A binder at this site on a BrnT family toxin has to cover a hydrophobic, tryptophan-rich patch of β-strands while also accommodating the acidic side chains of the adjoining loops. The binder considered here is a nanobody. All structures and changes in binding described below come from computation, and none has been measured.

Target sequence: MKRGDIIFEWDEAKRERTRLDRGLDFADAPLFFDGRKIVVIPSPRDGEERWRTIAKIEGAYYALIWMWRGDVLRVISMRRAHAGEERAHRTIHGE

Starting nanobody: QVQLQESGGGLVQPGGSLRLSCAASGTITSNDFLGWYRQAPGKERELVASIFPGDATSYAESVEGRFTISRDNVKNTLYLQMNSLKPEDTAMYYCRDLRRGSWGQGTQVTVSS

This is the structural model for those sequences.
């Protein structure tokens, strides 16, 4: 999937599971990078450079876990933000 | 592919300040994913500061409150303002295009009394 000049990828089985289990779709990942206010936290795991992005989308707060695979943005996970993550976004952006 | 070149390193006393610059061969915009890393002798290269679409920033705990990453889209330049420098900030500093994985050649920062 492409947004601007960024190509997004994901595991389709995990996308479907996330859609069914959480009502969230990895295809919405571009919303986290559309210029809206975000909080980004390095989230390294097993020597991999991963990132966690917190965004407010349609009045609610979400977290996207992602990494670069080459120049392609790999979506790893998407979920509702935890209370601490929501507070961080509000504090940093004065909401 | 963007080419990156760091400058602004040097020798500074503890408590001093430096501003590092990273000149990009291409256009820098608010949609870029950019960062500063550092590597001290005998240590792994570590992420120091990053800047993301919408100018969101993130900092390593060891530098938060002292370092500021910024970008100037007119000059196509990424900056790292380093204040209240400590001997443990001594390292080779690299800018990086996080998306493409490209690195600059580095600029040395030495904090010594």
């Amino acid at each position: 999937m492409k947004r601007g000049d960024i190509i997004f990828e994901w595991d389709e089985a995990k996308r479907e599971r996330t859609r069914l289990d959480r009502g969230l779709d990895f295809a919405d990942a571009p919303l986290f990078f559309d210029g809206r206010k975000i909080v980004v936290i390095p989230s390294p795991r097993d020597g991999e450079e991963r990132w966690r992005t917190i965004a407010k989308i349609e009045g609610a707060y979400y977290a996207l876990i992602w990494m670069w695979r080459g120049d392609v943005l790999r979506v790893i996970s998407m979920r509702r933000a935890h209370a601490g993550e929501e507070r961080a976004h509000r504090t940093i952006h004065g909401e | 592919q963007v080419q990156l070149q760091e400058s602004g390193g040097g020798l500074v006393q503890p408590g001093g300040s430096l501003r590092l610059s990273c000149a990009a061969s291409g256009t820098i915009t608010s949609n870029d994913f950019l960062g500063w890393y550092r590597q001290a002798p005998g240590k792994e290269r570590e992420l120091v500061a990053s800047i993301f679409p919408g100018d969101a920033t993130s900092y390593a705990e060891s530098v938060e409150g002292r370092f500021t990453i910024s970008r100037d889209n007119v000059k196509n330049t990424l900056y790292l303002q380093m204040n209240s420098l400590k001997p443990e900030d001594t390292a080779m500093y690299y800018c990086r295009d996080l998306r493409r994985g490209s690195w600059g050649q580095g600029t040395q920062v030495t904090v010594s009394s």

In the starting model, binder F33 (CDR1), F52 (CDR2) and L98 (CDR3) together cover target W51, W66 and W68. The CDR3 arginines R96, R99 and R100 form salt bridges with target E49, D5 and D71, respectively. Each step mutates the template, meaning the best design so far. Residues belong to the binder unless identified as the target's.

## Step 1: F52Y, R99Y

F52Y with R99Y is expected to weaken binding. The nanobody adopts a different pose, in which residue 52 exchanges target W66 for target P42. Y99 loses the arginine's salt bridge to target D5, instead hydrogen bonding to the backbone of target F32 and lying against target F33 and I38. The template is unchanged.

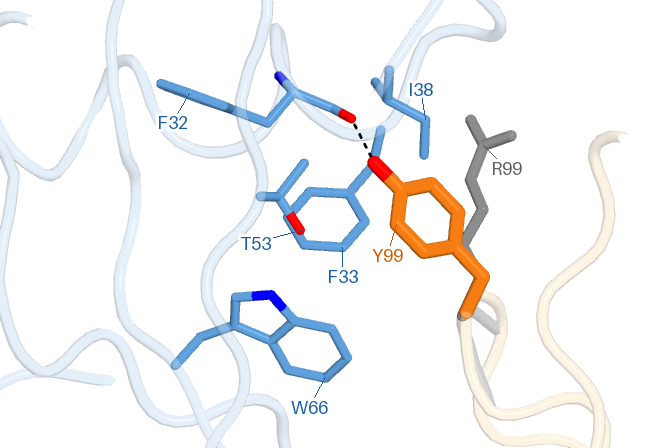
R99Y near target F32, F33 and I38, with the old binder overlaid on the new pose (old side chain gray, new orange, target residues blue). In every panel, a dashed line is a polar contact in that particular model; the text goes by what most predictions agree on, which may be fewer bonds.

## Step 2: F33L

F33L gives a much worse predicted binder, with no reliable pose. In the template, the phenyl ring sits among target I6, F33, W66 and W68. Leucine is also hydrophobic, but probably lacks the size and flat face that this aromatic cluster favors.

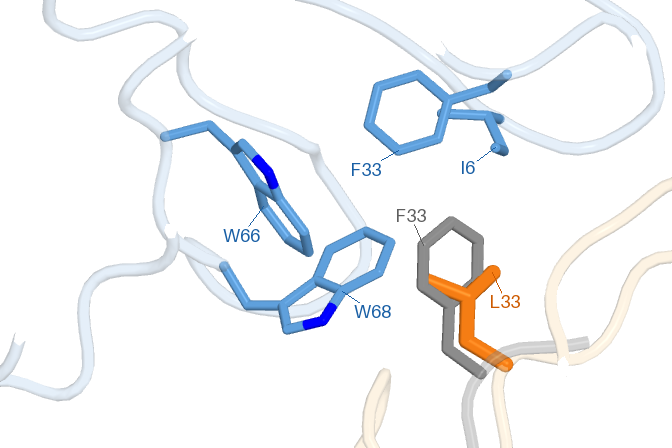
F33L with target I6, F33, W66 and W68.

## Step 3: F33K, A56V, L98I

Following F33K, A56V and L98I, the nanobody is predicted to bind far more weakly, and its placement is uncertain. Lysine brings a charge to the aromatic cluster, while β-branched residues replace A56, which meets target I38, and L98, which meets target W51. Step 2 suggests that losing the ring could suffice, but these mutations are not separated.

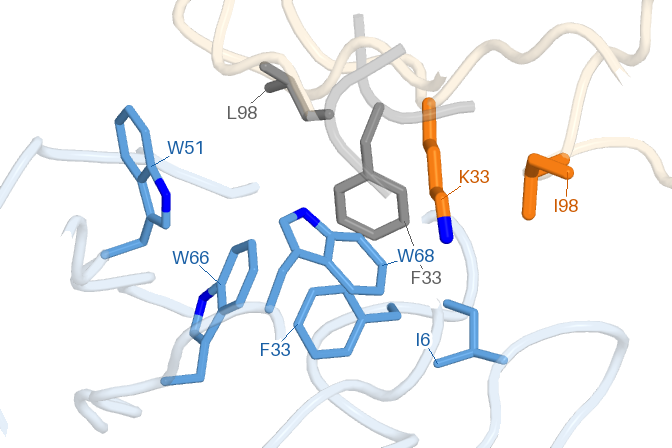
F33K and L98I with target I6, F33, W51, W66 and W68.

## Step 4: R99Y

After R99Y alone, the computed affinity is much lower, and no dependable pose emerges. R99 engages both the carboxylate and the backbone of target D5 and lies along target W68 and D71. A rigid, neutral ring is presumably a poor substitute at this acidic edge.

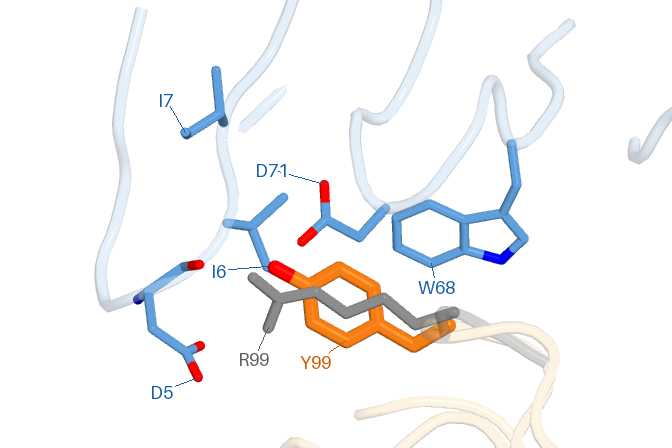
R99Y overlaid on the earlier pose, near target D5, W68 and D71.

## Step 5: F52W, R96I

For F52W with R96I, the predicted verdict is greatly worsened binding. The model cannot place this variant with confidence. Tryptophan may crowd the space that F52 fills among target V40, W51 and W66, and isoleucine cannot keep the salt bridge to target E49. Either could be responsible.

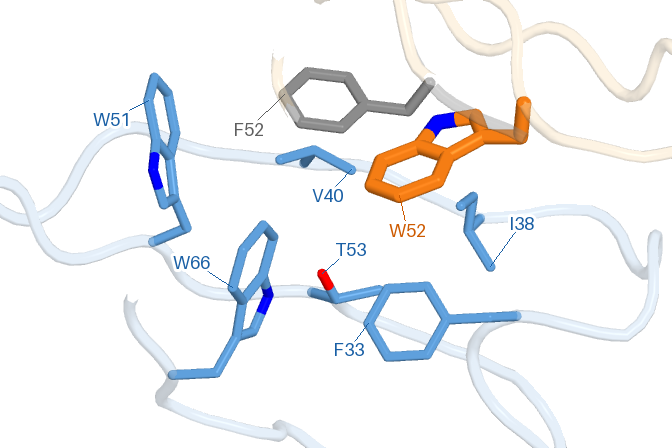
F52W with target V40, W51, W66 and their neighbors.

## Step 6: S58L, R99S

S58L with R99S is expected to weaken binding sharply, leaving no well-defined pose. Leucine lacks the hydroxyl of S58, a CDR2 residue that hydrogen bonds to the backbone of target V40. Serine at 99 has neither the charge nor the reach of the arginine that pairs with target D5.

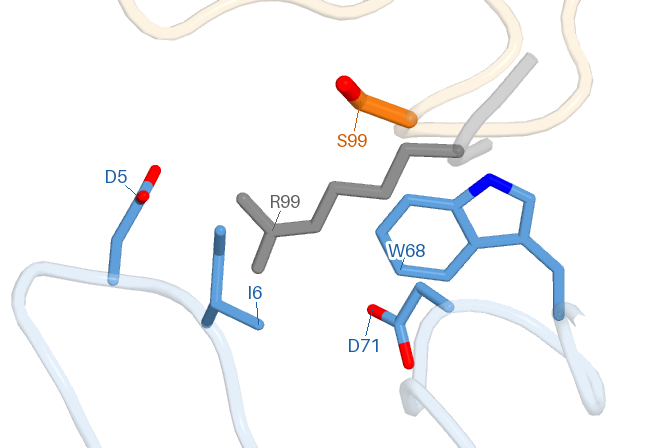
R99S overlaid on the earlier pose, near target D5, I6, W68 and D71.

## Step 7: S58V

S58V gives a much better predicted binder and becomes the template. The hydrogen bond to the target backbone is replaced by packing against target V40 and P42, suggesting that this spot rewards nonpolar contact more than a polar bond. In the framework, Y37 gains packing against target E49, while L47 loses contact with target P42.

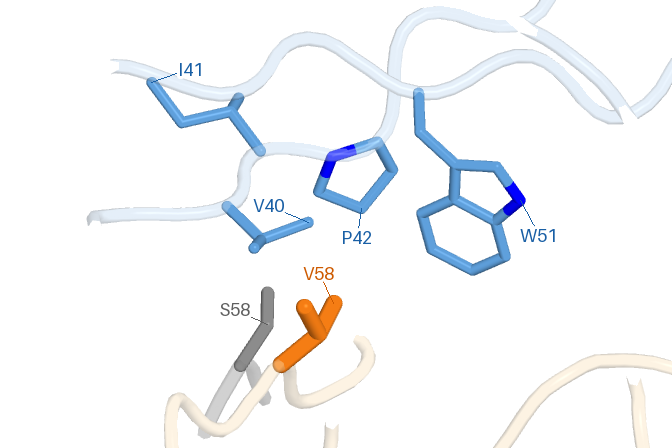
S58V with target V40, I41, P42 and W51.

## Step 8: F33M, F52R, G54L

Following F33M, F52R and G54L, modelled binding is far weaker, with no trustworthy pose. Both central phenyl rings are removed, and a charge replaces the one facing target V40, W51 and W66. Leucine also adds bulk where G54 only grazes target G35 and R36. Lost aromatic packing is a plausible cause.

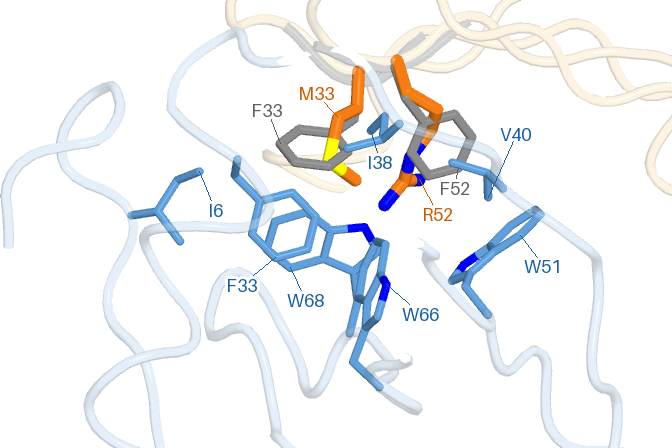
F52R and F33M overlaid on the earlier pose, near target F33, V40, W51, W66 and W68.

## Step 9: F52Y, T57E, R99L

After F52Y, T57E and R99L, the predicted affinity is much lower. The pose changes, and Y52 again leaves target W66, contacting target V40, I41, P42 and W51. E57 finds no stable partner, whereas T57 brushes target V40. R99, which in this template rests against target I6, W68 and D71, gives way to a leucine on target F33 and I38.

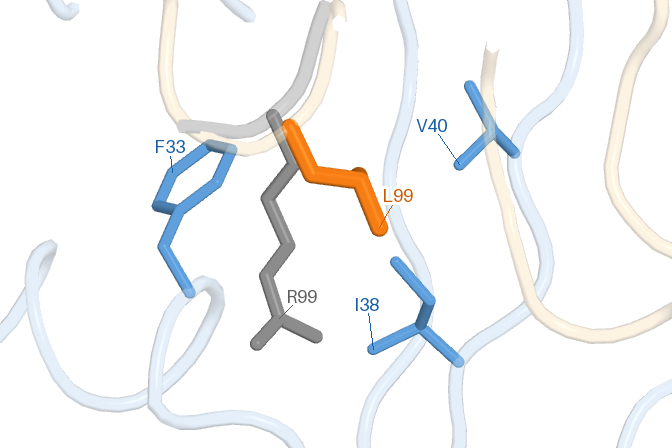
R99L near target F33, I38 and V40, with the old binder overlaid on the new pose.

## Step 10: N31Y, F33V, P53W

For N31Y, F33V and P53W, the computed verdict is greatly worsened binding. V33 retains only a faint contact with target W68. W53 takes over the phenyl ring's partners, target I6, F33, W66 and W68, and Y31 adds contacts with target G4 and I6. Covering the same residues from another loop apparently does not compensate in this combination.

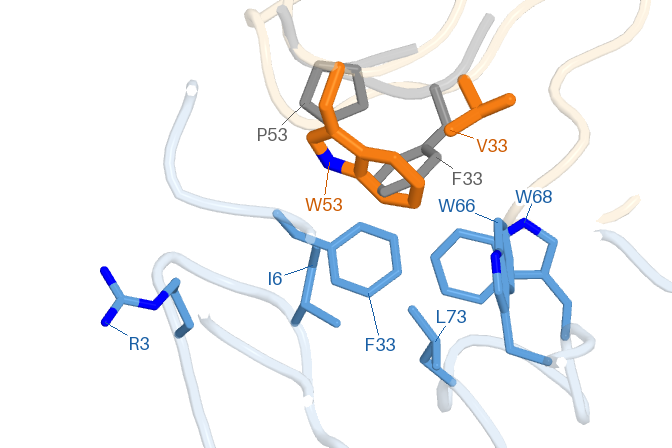
P53W and F33V with target I6, F33, W66 and W68.

## Step 11: N31T, R96K

N31T with R96K is expected to weaken binding. Neither residue at 31 makes a lasting contact, whereas the salt bridge from 96 to target E49 dwindles to a marginal touch. Lysine keeps the charge but may be too short to hold that carboxylate in this pose.

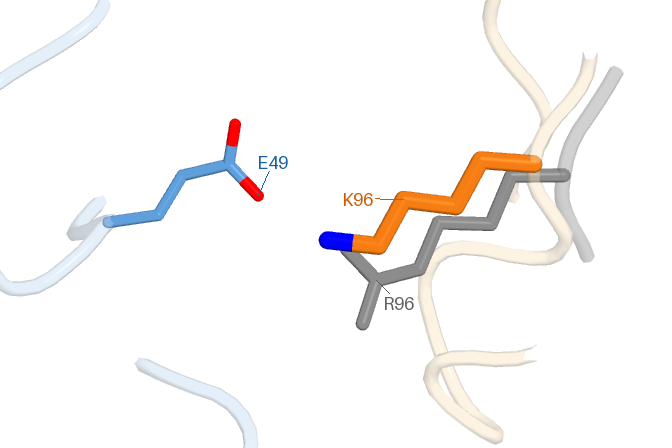
R96K with target E49.

## Step 12: R96K, R99G

R96K with R99G gives a much worse predicted binder. K96 has no persistent partner, and G99 only skims target W68, G70 and D71. L98 moves from target W51 to target W68, and P53 gains contact with target F33. Removing both arginines probably leaves the acidic loops poorly matched.

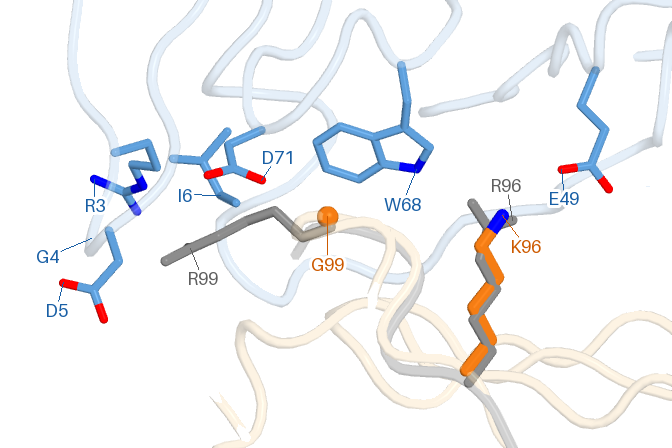
R99G and R96K with target D5, E49, W68 and D71.

## Step 13: F52L, V58L, L98M

Following F52L, V58L and L98M, the nanobody is predicted to bind far more weakly and cannot be placed reliably. These positions cover target V40, P42, W51 and W66 in the template. All remain hydrophobic, which suggests that side-chain shape matters on this surface.

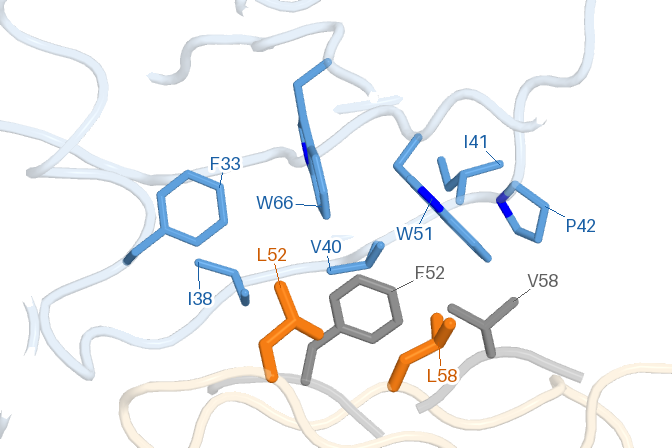
F52L and V58L with target V40, P42, W51 and W66.

## Step 14: R99G

After R99G alone, the computed affinity is lower. Glycine gives up the packing against target I6 and scarcely reaches target W68 and D71. New contacts, from P53 to target F33 and from L98 to target W68, appear insufficient to offset the loss. The template still carries only S58V.

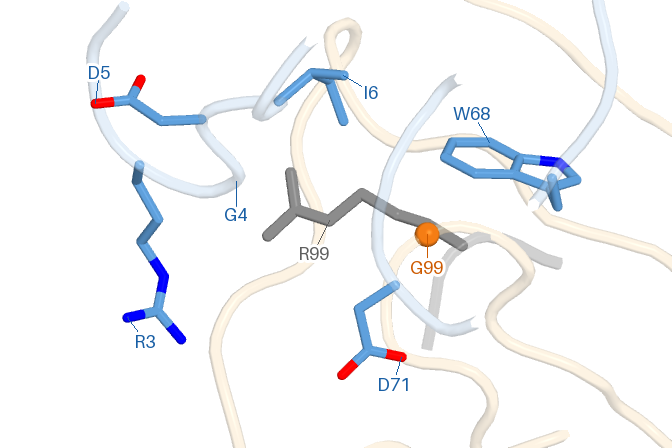
R99G with target D5, I6, W68 and D71.

## Step 15: L98R, R99G

For L98R with R99G, the predicted verdict is improved binding, and both mutations enter the template. The pose shifts. Whereas L98 lies on target W51, R98 forms salt bridges with target E49 and D71, rests against target W68 and hydrogen bonds to the backbone of target G70. R96 switches from target E49 to target D71, binder F33 gains target L73, and P53 meets target F33.

Because R99G alone is unfavorable, the gain is attributable to L98R in this background. Arginine seems suited to the position because it can lie along an indole ring while offering its charged tip to nearby carboxylates.

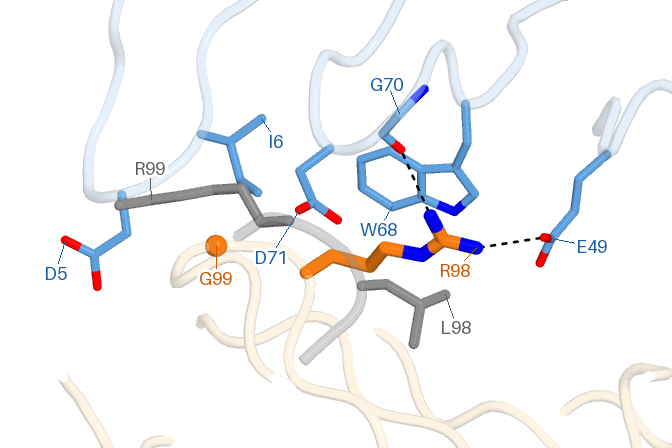
R99G and L98R near target E49, W68, G70 and D71, with the old binder overlaid on the new pose.

## Step 16: N31T, V58F, R96K

N31T, V58F and R96K together are expected to improve binding, and all are carried forward. V58 touches target V40, P42 and W51 in the shifted pose; F58 keeps the latter two, perhaps covering their rings more fully. Residue 31 remains peripheral. K96 preserves the salt bridge to target D71, and this different partner may explain why lysine is tolerated here, unlike in step 11. No mutation's contribution is isolated.

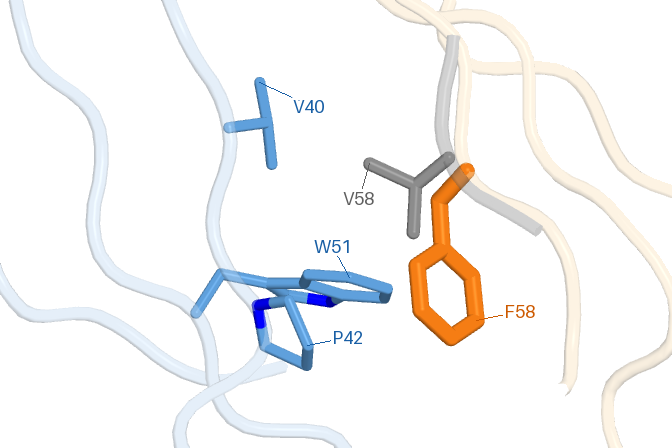
V58F with target V40, P42 and W51.

## Step 17: F58L

F58L gives a much worse predicted binder. Leucine keeps contact with target P42 but not with target W51, which framework L47 also loses. The phenyl ring thus appears to support a small hydrophobic cluster around that tryptophan.

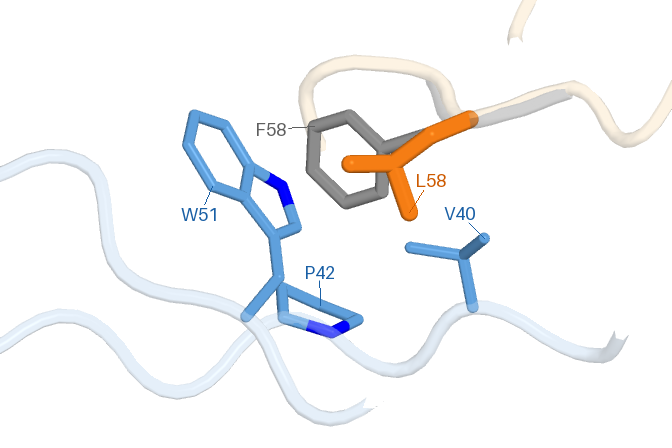
F58L with target V40, P42 and W51.

## Step 18: F52Y, F58N

Following F52Y and F58N, modelled binding is far weaker, without a credible pose. Tyrosine adds a hydroxyl to the ring facing target V40, W51 and W66, and asparagine replaces the ring on target P42 and W51 with a small amide. Burying these polar groups is likely to be costly.

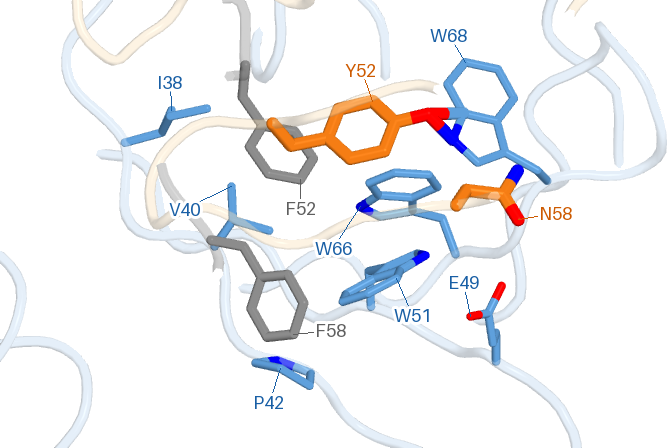
F52Y and F58N with target V40, P42, W51 and W66.

## Step 19: T31L, F58L

After T31L and F58L, the predicted affinity is much lower, and the template is retained. L31 loses the threonine's light contacts with target F33, D34 and G35, and Y37 loses its hydrogen bond to target E49. L58 here reaches both target P42 and W51, so lost contact with the tryptophan cannot by itself explain both F58L results.

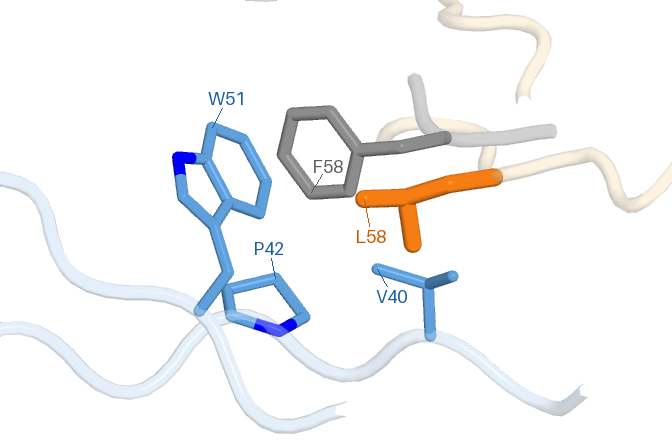
F58L beside target V40, P42 and W51.

## Final design and site preferences

The best design is that of step 16, which is predicted to bind far better than the starting nanobody and differs from it by N31T, S58F, R96K, L98R and R99G. Its interface is modelled with confidence.

Final nanobody: QVQLQESGGGLVQPGGSLRLSCAASGTITSTDFLGWYRQAPGKERELVASIFPGDATFYAESVEGRFTISRDNVKNTLYLQMNSLKPEDTAMYYCKDRGRGSWGQGTQVTVSS

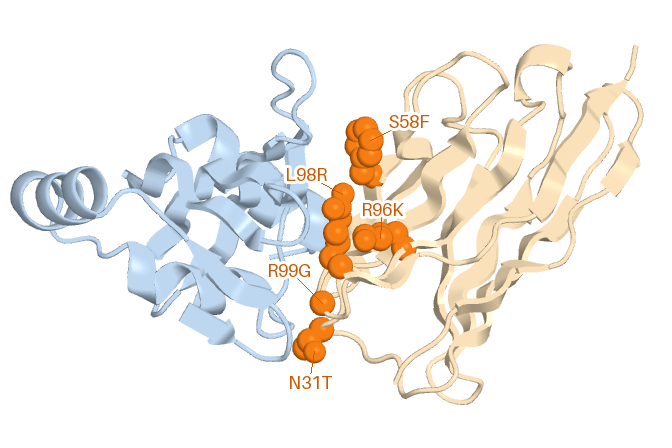
The final complex, with the target pale blue, the binder pale orange and side chains that differ from the start as orange spheres.

The predictions favor an aromatic center bordered by positive charge. Binder F33 occupies the cluster of target I6, F33, W66, W68 and L73, F52 covers target V40, W51 and W66, and F58 lies on target P42 and W51. At 58, valine is favored over serine in the original pose, and phenylalanine over leucine in the shifted one. L47, P53 and A56 extend the nonpolar surface. At the acidic border, R98 spans target E49 and D71, K96 pairs with target D71, R100 pairs with target D5, and Y37 hydrogen bonds to target E49.

The predictions disfavor replacing the rings at 33 and 58 with smaller or polar side chains. Every variant altered at 52 also fares worse, although always in the company of other mutations. Net loss of positive charge from CDR3 is likewise disfavored: giving up R99 accompanies a predicted gain only when arginine is supplied at 98, within reach of the target's carboxylates.